The target is a DUF2087 domain-containing protein from Streptomyces, or possibly one domain of it.

Target sequence: MDQLLAALADPERLRLYARVVLEDLTPSESESPEARKHLGRLVATGLVERLPDGSLRADPAVFRRARPEEPRPDVPRRLVGFFAGGRLTTIPVRPAVRRELLAHLTSTLFEGGRSYSEREVNDAFRTVHDDTSALRRYSIENGLLVRERDGSSYRRVAA

Its site is mostly helical, with a nonpolar surface formed by L5, L8, A9, L14, Y17, A18, V21, P60 and F63 and charged residues such as E23, D59, R64 and R67 nearby. The binder is a 94-residue minibinder that starts with its second and third helices against this surface.

Starting binder: SSEEKVQELIKRIIKEAKEKSDISPERAKEIAQYFEAMFALVEHAVENGPNEDLEDTFLIYLKAARQALEKYLGKKEAEKYLKEFEEILKEYAQ

Co-folded model of the target and the binder:
Amino acid sequence: MDQLLAALADPERLRLYARVVLEDLTPSESESPEARKHLGRLVATGLVERLPDGSLRADPAVFRRARPEEPRPDVPRRLVGFFAGGRLTTIPVRPAVRRELLAHLTSTLFEGGRSYSEREVNDAFRTVHDDTSALRRYSIENGLLVRERDGSSYRRVAA
Amino acid sequence: SSEEKVQELIKRIIKEAKEKSDISPERAKEIAQYFEAMFALVEHAVENGPNEDLEDTFLIYLKAARQALEKYLGKKEAEKYLKEFEEILKEYAQ
Repeated sequence: MDQLLAALADPERLRLYARVVLEDLTPSESESPEARKHLGRLVATGLVERLPDGSLRADPAVFRRARPEEPRPDVPRRLVGFFAGGRLTTIPVRPAVRRELLAHLTSTLFEGGRSYSEREVNDAFRTVHDDTSALRRYSIENGLLVRERDGSSYRRVAA
Repeated sequence: SSEEKVQELIKRIIKEAKEKSDISPERAKEIAQYFEAMFALVEHAVENGPNEDLEDTFLIYLKAARQALEKYLGKKEAEKYLKEFEEILKEYAQ
């Protein structure tokens, strides 16, 4: 919460944020180097999301997720923008970014050489995101977890 | 609890918006998120004390919520729901 509110302490950045929230931001307002810098800061904090079509959308759920902090996993710099309050705000839509994020999550949440039940996998993912089924499916698709032959157990793939 | 009262208020707003204007599920979710954000900001202020940035952020989402409610429900109903929300917040902050 405090980091999010500190990002909005700059009057110009707050003004641009209000325009994004109210869906009033014009193309001309977003084109200047100063505006691009402020909007980039808002995206980096998770207050604003850049959509695939290049448009911007405010993410009001970030404030609920920014409640008193659990210990945050050590997150690589280029992935920091996907987290707020120690939780993943969205699953990245770009496959390479999503794979990198999932590689970080699986290496943090699971030990190599250990077998986990589906419930244990879901419980571990739930500490960072509510859509545990999506995280599990993407992790398997990217070769980061493997489903064992019994269909009910999982193992982290050694990096 | 106050969080339960906010969720019941959101459900009533979305139900009426669906009946009056056939609001999309995506738009209903956005309205819900505006109220949830405002409540989270008030929770933070109660636990940690008020600050100017929190108040400014709250007012942005209040304006967004008012505009959305007026669009789908009209000004009279929008003011009714926002007054009810204000009363929930006042009770919580006592």

All structures and effects on binding described here come from computation, not measurement. Each mutant is made from the best design so far, called the parent, and is compared with it.

## Mutant 1: Q33→Y

The predicted effect of Q33→Y is strongly negative, and the edit is dropped. In the parent, this helix 2 glutamine rests against target P60. The mutant cannot be placed reliably on the target, so its contacts are unknown, but an aromatic ring may be too bulky here.

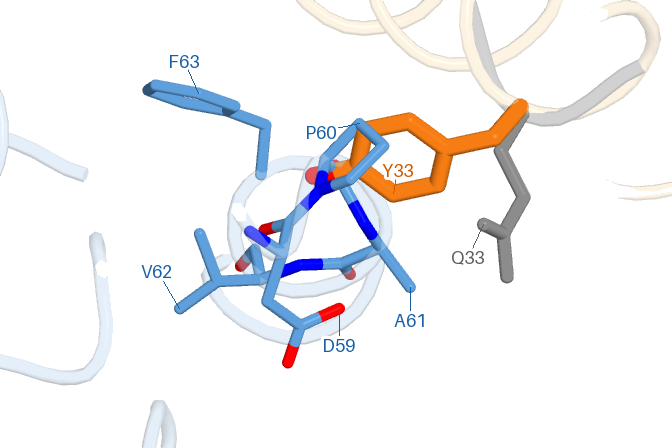
Q33→Y overlaid on the parent's pose near target D59, P60 and A61, with the old side chain gray, the new one orange and target residues blue. Each close-up shows one of several predicted models, with close polar atoms joined by dashes; the description keeps to bonds found in a majority of the models.

## Mutant 2: A37→I/N51→L

A37→I/N51→L scores far below the parent and is discarded. Binder A37 lies against target P60, while N51, in a binder loop, only grazes target L5. The mutant has no dependable binding geometry. Isoleucine may crowd a space suited to alanine, although the loop edit could also be responsible.

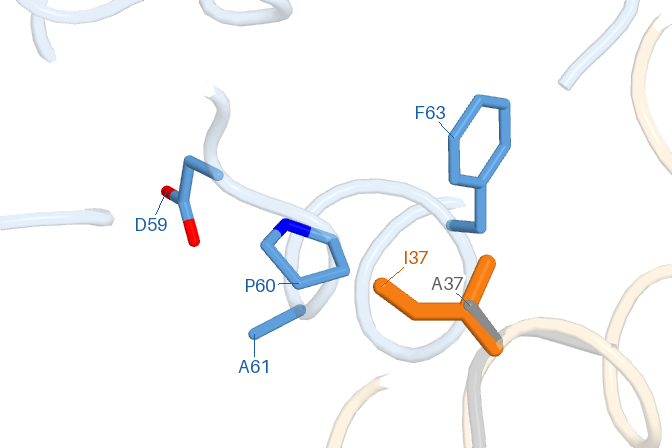
A37→I overlaid on the parent's pose, near target P60 and F63.

## Mutant 3: Q33→E/Y61→H

With Q33→E/Y61→H the predicted effect is positive, and both edits are carried forward. Binder E33 keeps the contact with target P60 and adds A61, despite the like charge of nearby D59. On helix 3, H61 preserves tyrosine's hydrogen bond to target Y17 and its contacts with P60 and F63, but loses V21. Elsewhere, target R67 gains a salt bridge with binder E3 and contacts with A40 and E43, while binder D53 leaves target L5. Neither edit can be credited alone.

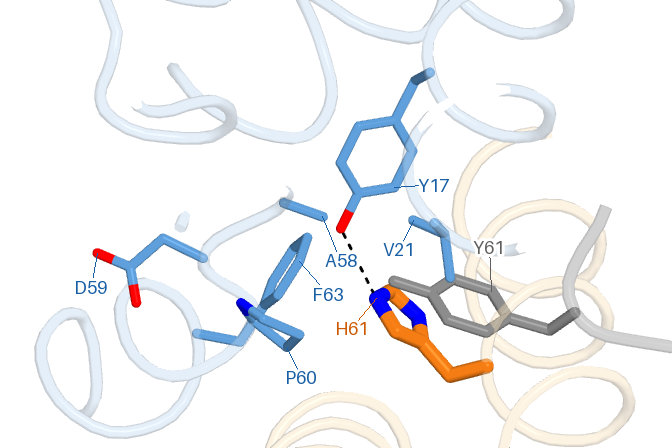
Y61→H among target Y17, V21, P60 and F63.

## Mutant 4: E43→K/K63→E

The double charge reversal E43→K/K63→E scores below the parent and is not kept. Binder residue 63 touches target L22 with either charge. At binder position 43, however, lysine loses glutamate's salt bridge to target R67, which also parts from binder E3 and A40. A positive charge facing the arginine is a plausible cause, though it is not tested separately.

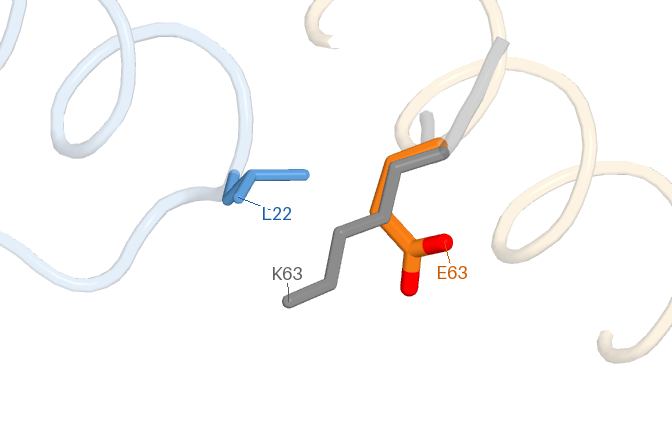
K63→E beside target L22.

## Mutant 5: Y34→H

Y34→H scores above the parent and replaces it. The tyrosine lay against target P60, whereas the smaller histidine only brushes P60 and V21. Binder H61 regains target V21 but loses its nonpolar contacts with Y17 and F63, and binder E43 sits less closely against target R67. These changes do not clearly explain the gain.

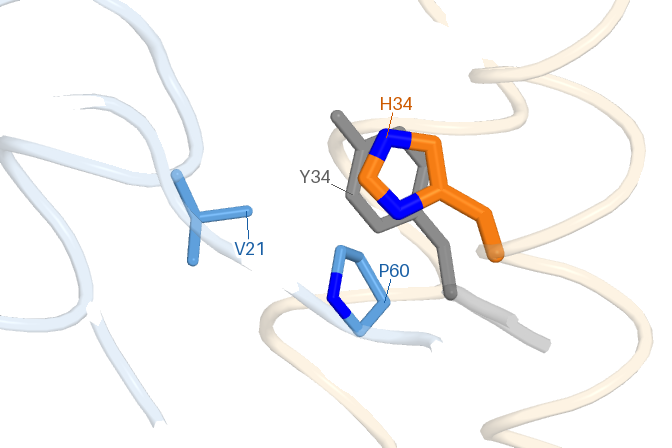
Y34→H near target V21 and P60.

## Mutant 6: E30→L

E30→L has a large negative predicted effect, so the parent stands. Binder E30 sits near target E23, and removing one of two like charges might be expected to help. Yet the mutant finds no reliable placement, a result the parent's contacts do not account for.

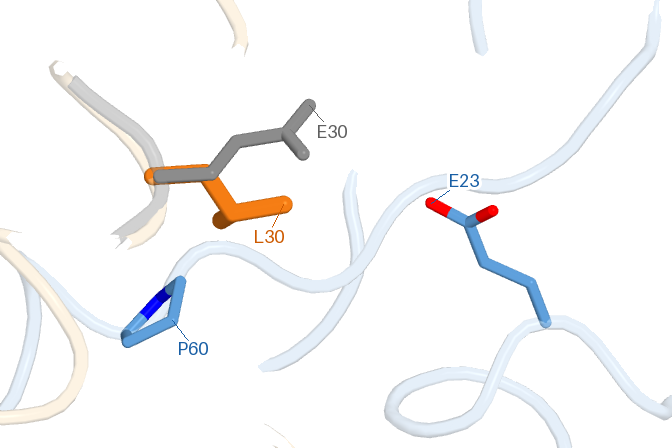
E30→L overlaid on the parent's pose, near target E23 and P60.

## Mutant 7: D53→V

For D53→V the predicted effect is strongly positive, and this mutant becomes the parent. The helix 3 aspartate contacted only target A9, while valine reaches L5, L8 and A9. This nonpolar patch probably suits a small hydrophobic side chain better than a carboxylate, which is costly to remove from water. Binder H44 also trades its hydrogen bond to target D2 for contact with L5, and binder L41 loses target M1.

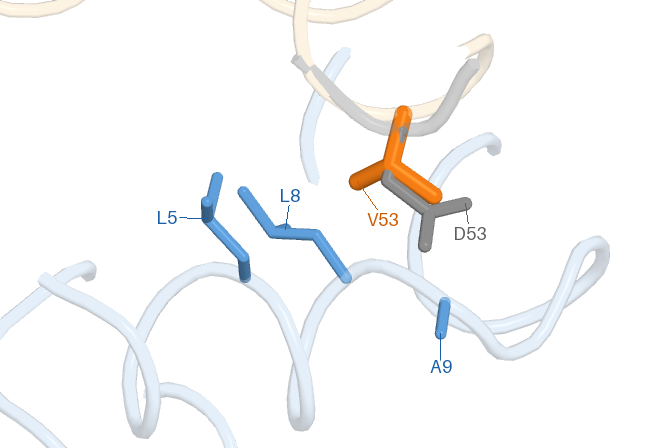
D53→V against target L5, L8 and A9.

## Mutant 8: L41→A

L41→A scores far below the parent, and leucine is retained. The leucine extends from helix 2 to target F63, whereas alanine makes no lasting contact with the target. Binder T57 and H61 also lose their packing against target L8 and Y17, respectively. This suggests that L41 both covers the phenylalanine and helps seat helix 3.

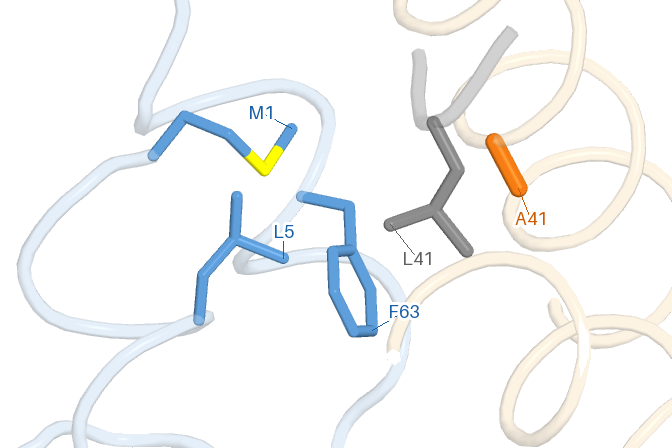
L41→A near target M1, L5 and F63.

## Mutant 9: E30→L/A40→I

The pair E30→L/A40→I has a positive predicted effect and is carried forward. Binder L30 removes the like charge near target E23 and meets P60. Binder I40 keeps alanine's contact with target F63 and extends to R64 and R67, although binder E36, A37 and T57 each lose some packing. E30→L alone was strongly unfavorable in an earlier parent, so its effect may depend on I40 or V53. Whether it contributes here or is merely tolerated is unresolved.

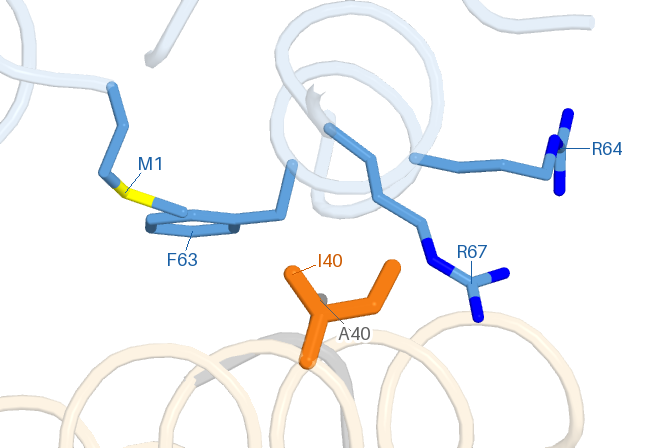
A40→I beside target F63, R64 and R67.

## Mutant 10: E26→W

E26→W scores about level with the parent and is not adopted. On helix 2, glutamate's salt bridge to target R57 gives way to a tryptophan lying against the same residue. Arginine can pair with either carboxylates or aromatic rings, and the exchange appears roughly even.

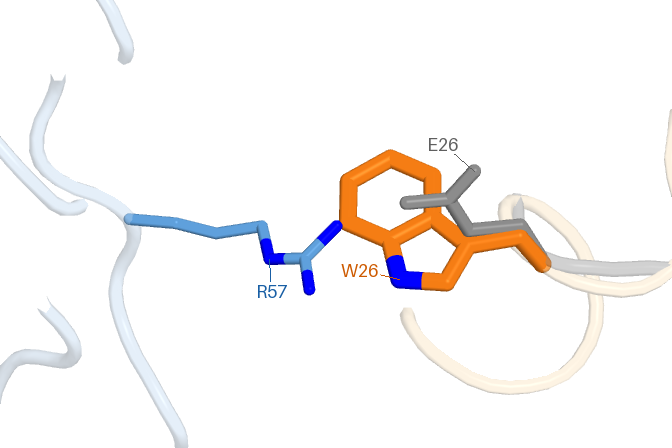
E26→W beside target R57.

## Mutant 11: I60→E

The predicted effect of I60→E is negative, leaving the parent in place. From helix 3, isoleucine spans target L14, Y17, A18 and V21, of which glutamate retains only A18. The cost likely reflects lost hydrophobic contact and a charge set against a nonpolar surface.

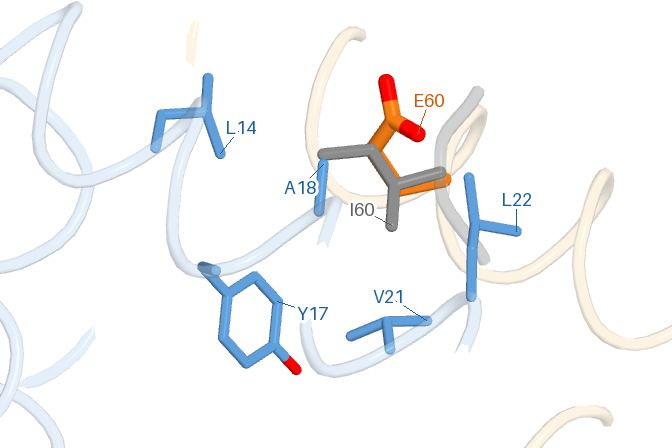
I60→E among target L14, Y17, A18 and V21.

## Mutant 12: Q67→N

Q67→N is predicted to be essentially neutral, and glutamine stays. Both amides make only glancing contact with target L22, so shortening this helix 3 side chain probably removes little of value.

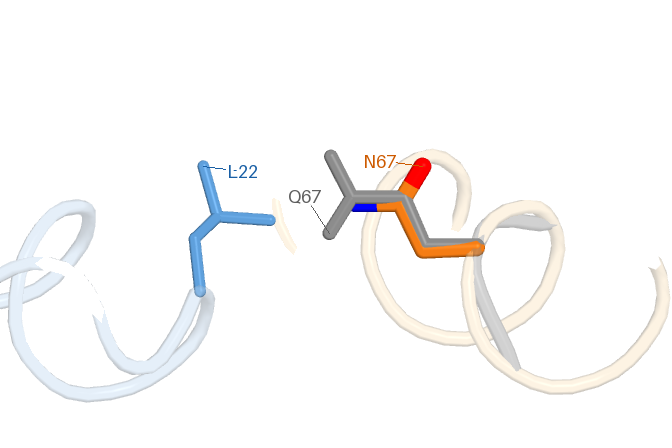
Q67→N near target L22, with the parent overlaid on the mutant's pose.

## Mutant 13: E3→R/N48→D

E3→R/N48→D scores about the same as the parent, which is retained. On helix 1, R3 replaces a salt bridge to target R67 with a like charge. Binder residue 48 has no persistent target contact in either form. The salt bridge seems dispensable, perhaps because water screens these charges.

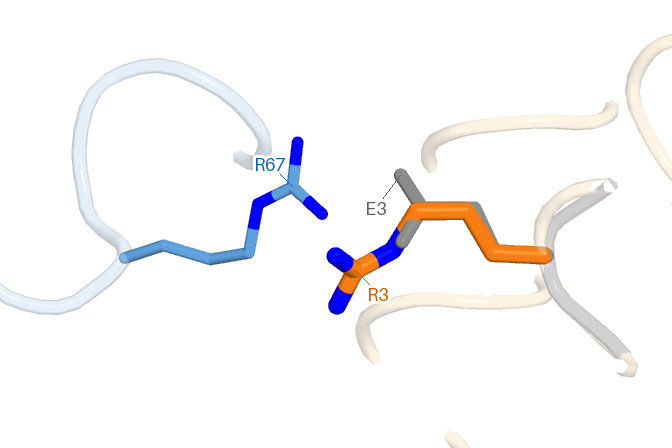
E3→R near target R67, with the parent overlaid on the mutant's pose.

## Mutant 14: E33→F/L41→Y

E33→F/L41→Y falls far below the parent and is rejected. Binder E33 contacted target P60 and A61, and binder L41 contacted target F63, but the mutant yields no trustworthy complex. The result resembles that of Q33→Y and fits a poor tolerance for aromatic rings at position 33, though Y41 could also disrupt the fit.

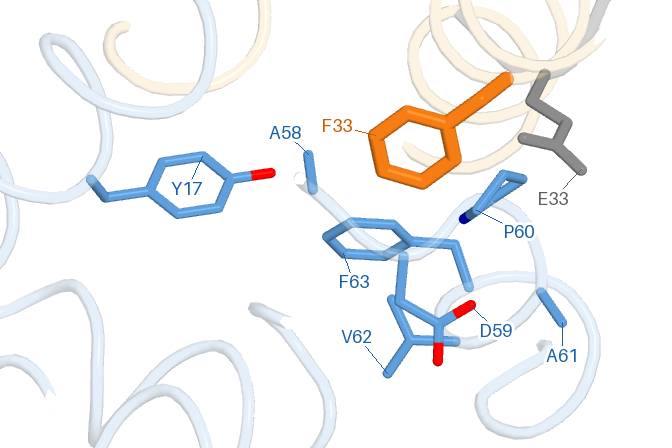
E33→F near target D59, P60, A61 and F63.

## Mutant 15: E3→L/I40→V

The predicted effect of E3→L/I40→V is negligible, and neither edit is kept. Binder L3 gives up the salt bridge and only skims target R64 and R67. Binder V40 loses target R64 but still meets F63 and R67, suggesting that a smaller branched side chain can serve here.

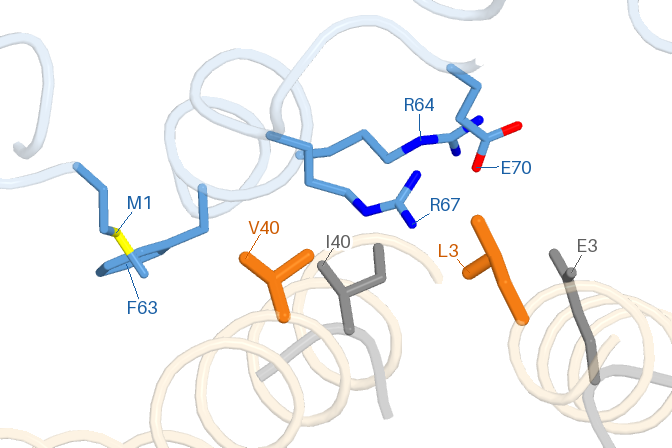
I40→V and E3→L near target F63, R64 and R67.

## The best design and the target's preferences

The best design is mutant 9, which carries E30→L/Q33→E/Y34→H/A40→I/D53→V/Y61→H. It scores far above the starting binder, and its interface is predicted with confidence.

Final binder: SSEEKVQELIKRIIKEAKEKSDISPERAKLIAEHFEAMFILVEHAVENGPNEVLEDTFLIHLKAARQALEKYLGKKEAEKYLKEFEEILKEYAQ

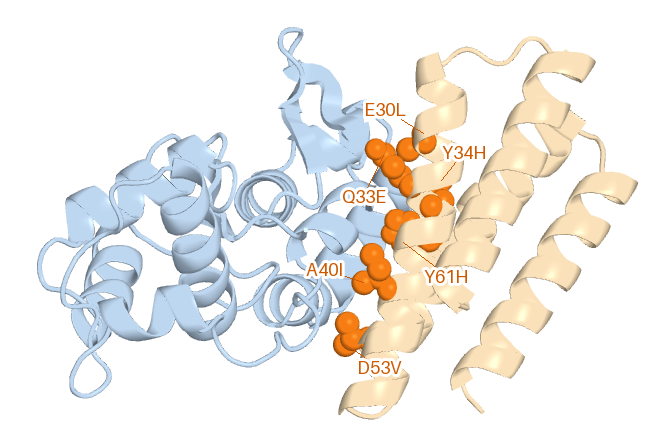
The final complex, with the target pale blue, the binder pale orange and side chains that differ from the start shown as orange spheres.

The predictions favor a binder with a hydrophobic face across helices 2 and 3. The clearest evidence is for valine at position 53 against target L5, L8 and A9, leucine at 41 against target F63, and isoleucine at 60 against target L14, Y17, A18 and V21. Histidine is preferred to tyrosine at binder position 34. Paired edits give less direct support to isoleucine or valine at 40, glutamate at 33, and a histidine at 61 that hydrogen bonds to target Y17. Leucine at 30 appears to depend on the rest of the design.

Among the binder's charged residues, an acid at 43 facing target R67 seems worth keeping, while the salt bridges from positions 3 and 26 look replaceable. The predictions disfavor acids at 53 and 60, alanine at 41, an aromatic ring at 33 and, less certainly, added bulk at 37 or 41.